Substitutions in a nanobody against a Nitrospina dehydratase

The target is beta-hydroxyacyl-ACP dehydratase from Nitrospina sp.: MKYSTQIDLSHPSLKGHFPGQPIVPGVVILDEMIKAFRKERGHHCKIQKIPSVKFLLPLEPGAQIEFIFDIANNLVRFTGKCGEKNIMLGQLEYSIAP

The starting nanobody, numbered sequentially like the target, is: QVQLVETGGGLVQAGGSLRLSCATSGFSSNVFMVGWYRQAPGKERELVASIIRSGLINYADSVKGRFTISRDNAKNTISLEMNSLKPDDTAVYYCNIIEVDYTLKNNWGQGTQVTVSS

In silico complex, binder last:
Amino acid sequence: MKYSTQIDLSHPSLKGHFPGQPIVPGVVILDEMIKAFRKERGHHCKIQKIPSVKFLLPLEPGAQIEFIFDIANNLVRFTGKCGEKNIMLGQLEYSIAP
Amino acid sequence: QVQLVETGGGLVQAGGSLRLSCATSGFSSNVFMVGWYRQAPGKERELVASIIRSGLINYADSVKGRFTISRDNAKNTISLEMNSLKPDDTAVYYCNIIEVDYTLKNNWGQGTQVTVSS
């Protein structure tokens, strides 16, 4: 079963010693992914484990990211995309609490 | 590399209380999730309680209402207050920090034994 949603990320990024290419921190992208997943599955969705996350490409502030969730039982494969490019891949395990 | 040291385990009677503490070497901005896991003999390690970066707290159903997780950023500690302990709570308890920058990094303590006698 697959779900997708699109999130507009407007976060200040850390300015490096090299001006001109700020990026969205990986933990911020993960925050938005969890928020999107819980919005789709409901507030009783509890994150049990995050076995893996990998960030393939940097994401600039203000970019739109699409999250795609491929759900099998309690295991979710998630993908963050910007256009056709994969930004983030990973897996989480969740449960539904009453 | 973050270092984790658990204390507070031991033997306790059913209905009793324990407080586990995890001293950490610090919380970087890459910390995404902190938590306590436990592993009983012959079982997989399971989540007991966690706090994610947004502040959302999760408890396993079996401990909800009896256990309380907390995090003290000033003291670099993660705590687990365990009340109304049951023999089924017997396990090795592990402190965990998940960091994320380029990839995910799991950090585990050595574990502390909790034994609940009937």

However plausible they seem, all structures and binding effects here are computed predictions, not measurements.

Is the nanobody's Y102W variant worth synthesizing for tighter binding? Yes, it is predicted to bind better, and it becomes the parent sequence. This CDR3 position keeps its backbone hydrogen bond with target F55, while the larger ring adds packing against target F55, L57 and P58. Covering that nonpolar patch probably explains the gain.

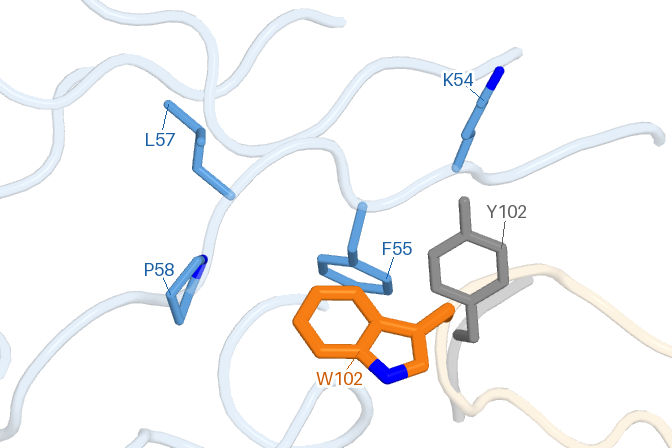
Y102W beside target F55, L57 and P58, with the old side chain gray, the new one orange and target residues blue. The close-ups each come from a single predicted structure, whose polar contacts are dashed; the description keeps to bonds found in a majority of the models.

Do F32W and N58F together improve binding? No, predicted binding is far worse. In the parent, F32 of CDR1 lies against target V27, L30, D31, I34 and I50, while N58 of CDR2 touches target K46 and hydrogen-bonds to the target's I47 backbone. The variant cannot be placed reliably, and either larger ring might crowd its site.

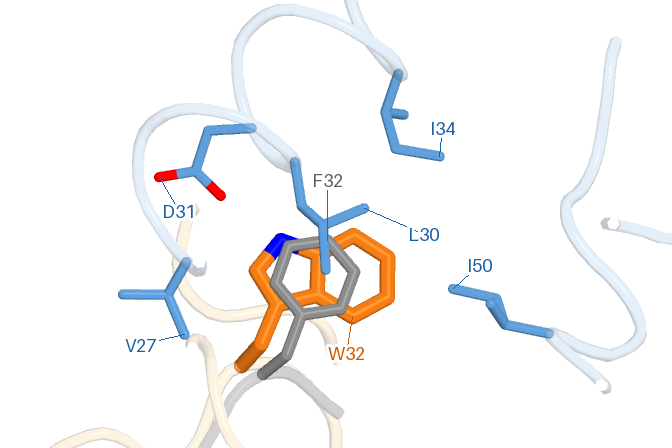
F32W overlaid on the parent's pose, near target V27, L30 and I34.

How does the variant with S54Y and N58D compare with the parent sequence? It far outperforms it in predicted affinity, and both substitutions are kept. In CDR2, S54 only grazes target D31, whereas tyrosine rests on the helix at target D31, I34 and K35. D58 loses the hydrogen bond to target I47 in this model but brings a negative charge beside target K46. Either change could contribute.

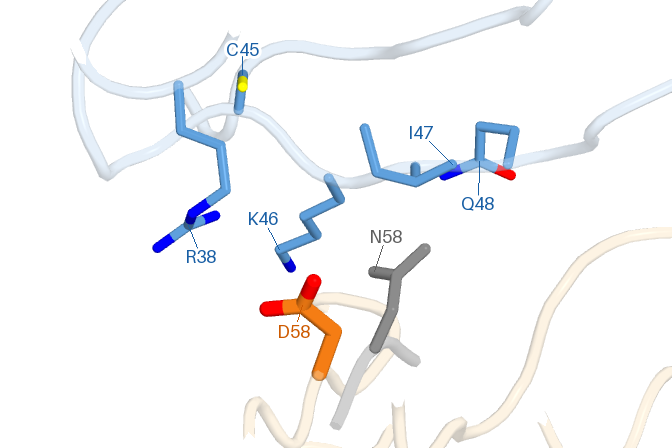
N58D near target R38, K46 and I47.

If the parent acquires D58T and D101E, which way does binding move? Sharply downward, the prediction says, with no dependable pose. D101 in CDR3 hardly reaches target F55, while D58 sits against target K46. Losing the charge beside that lysine is a plausible cause, but the two effects cannot be separated.

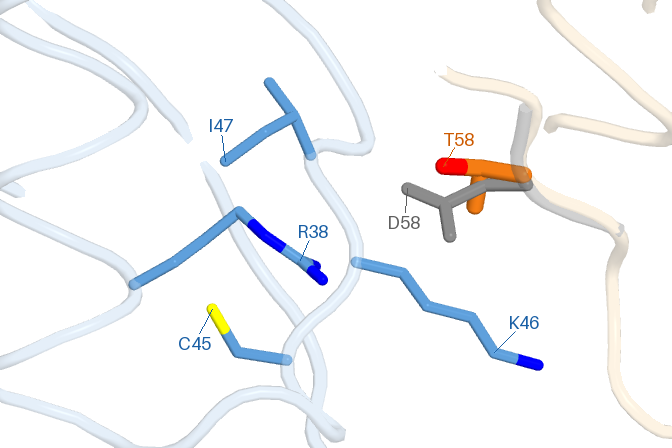
D58T overlaid on the parent's pose, near target K46 and I47.

What is the expected effect of N30F with Y54A? They are expected to diminish binding greatly. F30 in CDR1 turns a glancing contact with target V27 into packing, and binder V100 also reaches that valine. Alanine, however, gives up the tyrosine's hold on target D31, I34 and K35, which may outweigh those additions.

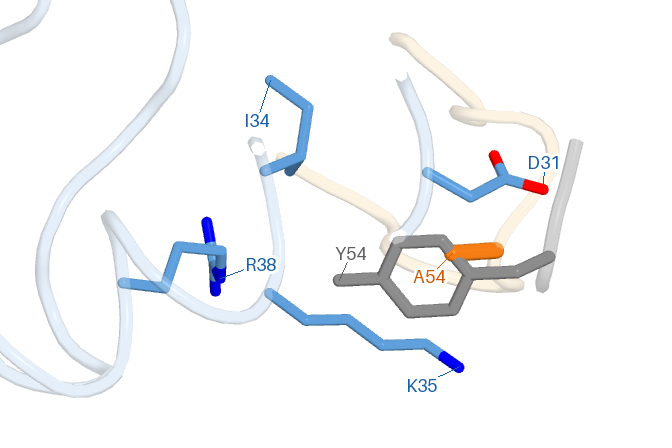
Y54A facing target D31, I34 and K35.

On a budget limited to improved binders, does Y59W qualify? It doesn't; predicted binding is flat. This CDR2 residue hydrogen-bonds to target K46 through its backbone, which tryptophan does equally well, and the larger ring adds no contact.

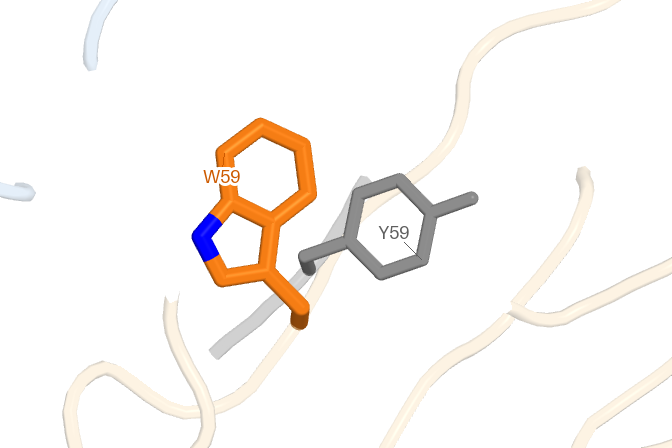
Y59W, with no target residue close enough to draw.

Is V31P worth making? No, it probably binds far worse. V31 in CDR1 only brushes target V27, so lost contact hardly explains why the variant has no reliable pose. Proline restricts the backbone and may distort the loop that presents binder F32.

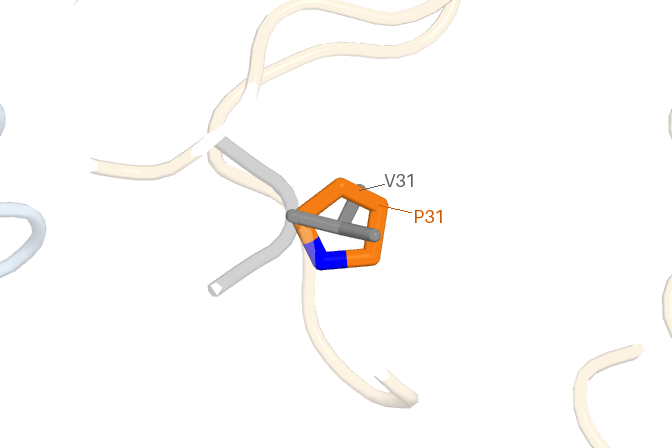
V31P overlaid on the parent's pose, with no target residue in range.

Do I52F and D58W improve binding? No, they make predicted binding much worse, and the model finds no convincing placement. In the parent's CDR2, I52 meets target I47 and D58 meets target K46. Two large rings may not fit here, and the negative charge is also gone.

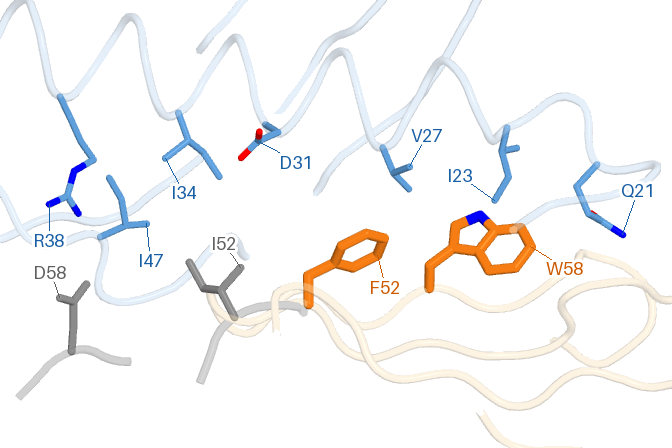
I52F and D58W, shown with target residues including I34, R38 and I47.

How does the variant with F32Y and D101S compare with the parent? It matches it closely in predicted affinity, so the parent stays. Y32 retains the phenylalanine's packing and adds hydrogen bonds to the backbone of target L30 and D31 and to the D31 side chain. These may only repay the cost of taking a hydroxyl out of water. S101, like the aspartate, just skims target F55.

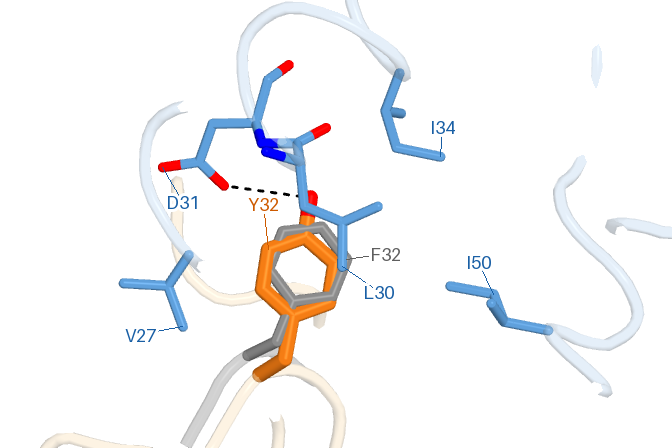
F32Y among target V27, L30, D31, I34 and I50.

With V31T and Y59Q added, which way does binding move? Upward, most likely, and this variant becomes the parent sequence. T31 still only brushes target V27, Q59 keeps the backbone hydrogen bond to target K46, and binder F32 loses its packing on target I34. These contacts do not explain the gain.

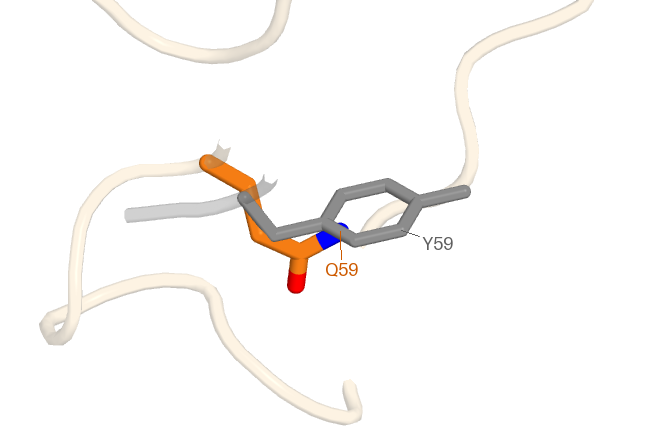
Y59Q, with no target residue close enough to draw.

What is the expected effect of D58Y with L104Y? A large loss of binding is expected, with no trustworthy pose. In this parent, D58 touches target K46 and hydrogen-bonds to the target's I47 backbone. L104 in CDR3 packs against target I50, S52 and V53 and pairs with the V53 backbone. A bulky tyrosine could upset either site.

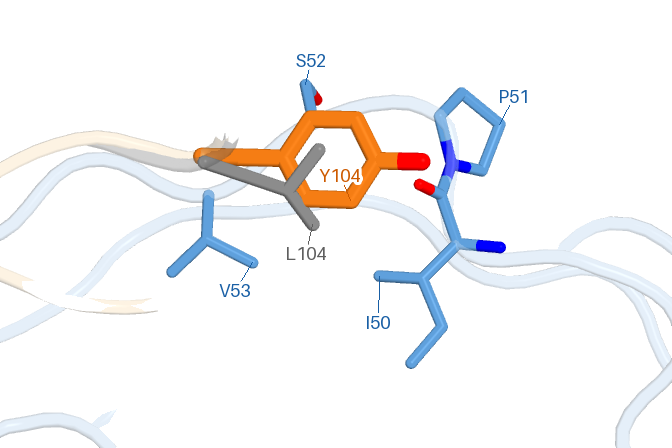
L104Y overlaid on the parent's pose, near target I50, S52 and V53.

Does F32L earn a place in a budget for tighter binders? It doesn't; predicted binding drops steeply and the pose becomes uncertain. Leucine is still hydrophobic, so the site formed by target V27, L30, D31 and I50 seems to need the breadth of a flat ring.

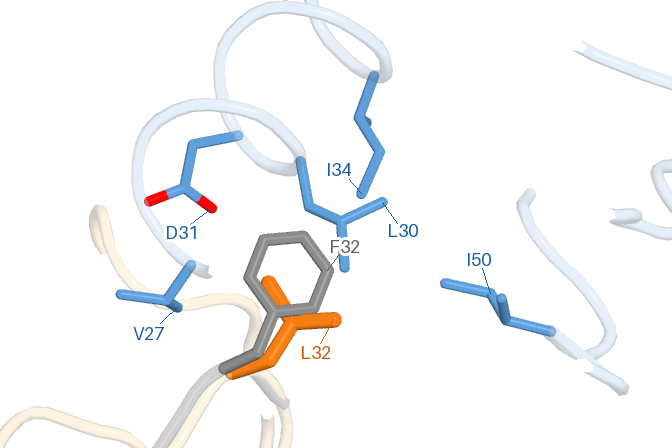
F32L near target V27, L30, D31 and I50.

Is the variant with S29L and W102T worth synthesizing? No, it is predicted to bind far worse. S29 in CDR1 grazes target V27 and W102 covers target F55, L57 and P58, but neither replacement holds a steady contact. The nanobody shifts: its F32 regains target I34, while its R53, Y54 and L104 lose packing on target D31, K35 and S52, respectively. Removing the tryptophan anchor is the likelier cause.

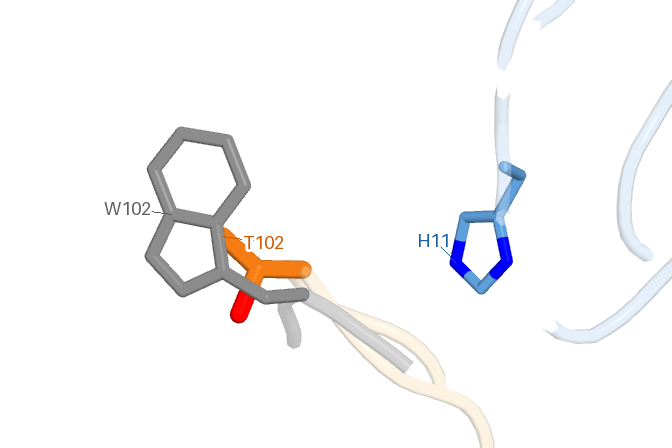
W102T near target H11, with the old binder laid onto the new pose.

Do I98T and W102Q improve binding? No, predicted binding is far worse, without a reliable pose. I98 in CDR3 has only a marginal contact with target I50, though it could help support the loop. Glutamine is probably a poor substitute for tryptophan on the nonpolar patch at target F55, L57 and P58, but that change is not tested alone.

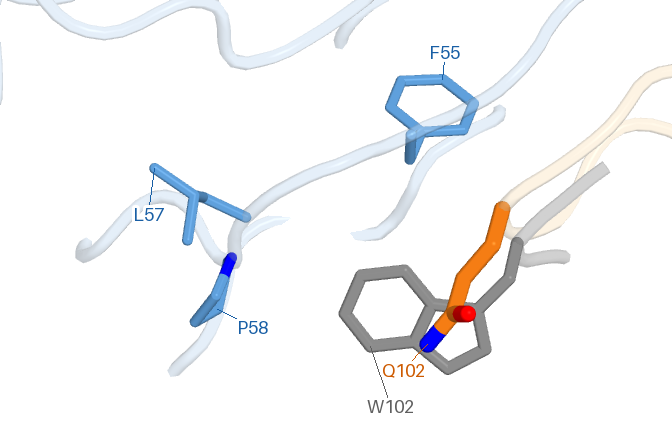
W102Q overlaid on the parent's pose, near target F55, L57 and P58.

How does the variant with L56F and T103A compare with the parent? Its predicted affinity is about the same. F56 in CDR2 leans on target R38 as leucine does, and position 103 in CDR3 remains barely in reach of target V53 and K54. Binder W102 loses contact with target P58, with little apparent cost.

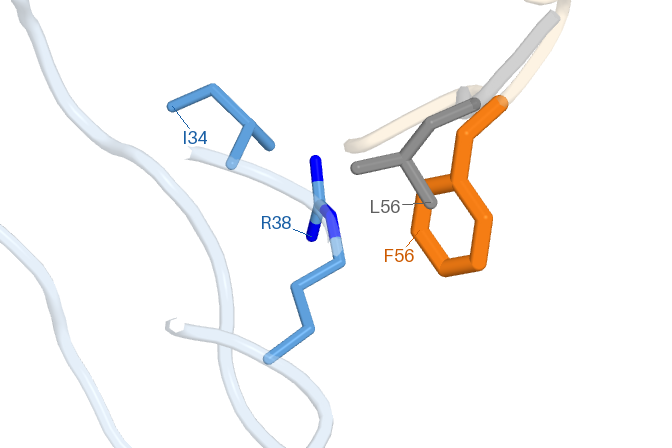
L56F beside target I34 and R38.

If the parent acquires F32Y and T103I, where does binding go? Probably nowhere; the prediction stays flat. Y32 again adds hydrogen bonds to target L30 and D31 without a net benefit, and I103 remains marginal to target V53 and K54. Packing on target I34 passes from binder Y54 to binder I52.

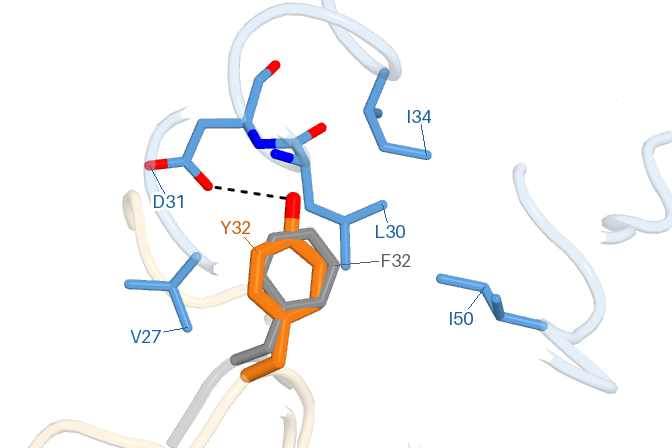
F32Y beside target V27, L30 and D31.

What is the expected effect of V100N? It is expected to weaken binding greatly, leaving no dependable pose. V100 in CDR3 packs against target L30 and F55, and a polar amide there would probably give up water without finding hydrogen-bond partners.

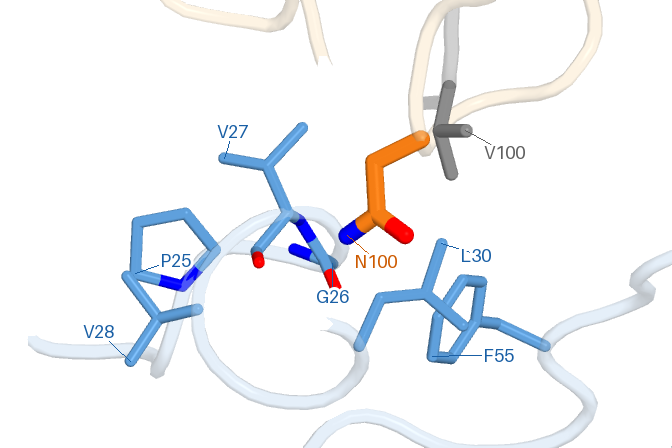
V100N overlaid on the parent's pose, near target L30 and F55.

If only improved binders are funded, does D58I qualify? It doesn't; predicted binding falls sharply, and the variant cannot be placed with confidence. This single substitution shows that position 58 matters in itself. Isoleucine has neither a charge for target K46 nor a polar side chain for the target's I47 backbone. A small, unbranched polar residue seems to suit the site, consistent with the losses in variants carrying F, T, W or Y.

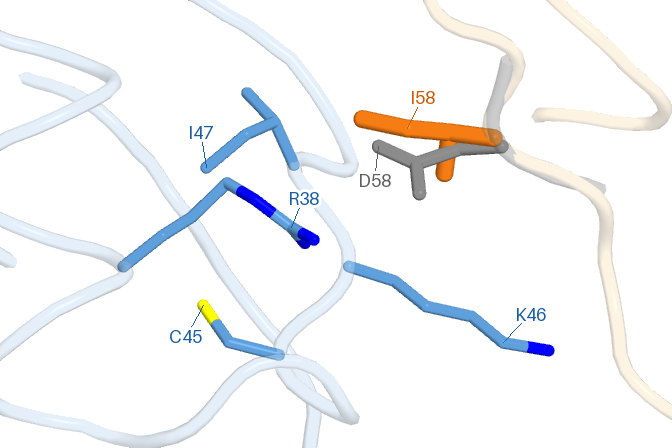
D58I overlaid on the parent's pose, near target K46 and I47.

Is D101N worth synthesizing for tighter binding? Probably not; predicted binding looks unchanged. D101 only skims target G26 and F55, and asparagine skims F55 alone, so the charge appears to contribute little.

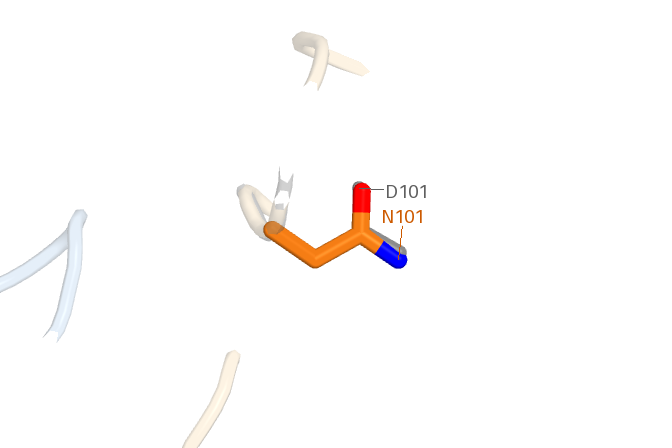
D101N, with no target residue close enough to draw.

The best design carries V31T, S54Y, N58D, Y59Q and Y102W, and is predicted to bind far better than the start, with a confidently modelled interface: QVQLVETGGGLVQAGGSLRLSCATSGFSSNTFMVGWYRQAPGKERELVASIIRYGLIDQADSVKGRFTISRDNAKNTISLEMNSLKPDDTAVYYCNIIEVDWTLKNNWGQGTQVTVSS

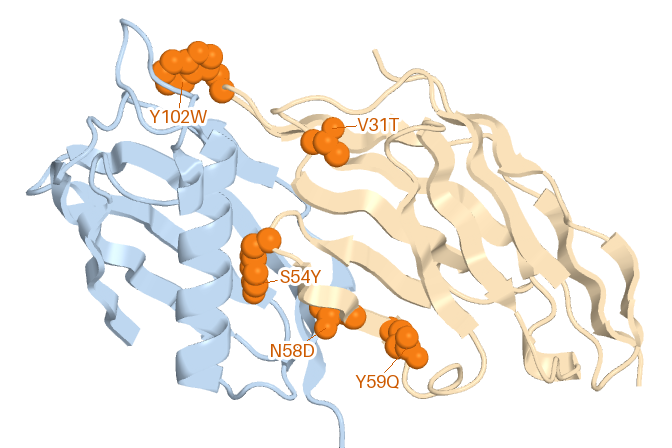
The final complex, with the target pale blue, the binder pale orange and the changed side chains as orange spheres.

For this target, the predictions favor nonpolar packing flanked by matched charges. Binder position 32 suits phenylalanine or tyrosine against target V27, L30 and I50, and Y54 covers the helix at target D31, I34 and K35. In CDR3, they favor a small hydrophobic V100 and a broad W102 around target F55, alongside L104 at target V53, with positions 102 and 104 pairing backbone to backbone with the target's strand. Binder D58 meets target K46 and the I47 backbone, while salt bridges join binder R53 to target D31 and binder D61 to target K46.

The predictions argue against proline at binder position 31, leucine at 32, asparagine at 100 and isoleucine at 58. Less certainly, since the evidence comes from paired substitutions, they disfavor large rings at 58, alanine at 54 and smaller polar residues at 102. Positions 56, 59, 101 and 103 accept some variety, and extra hydrogen bonds alone do not guarantee better predicted binding.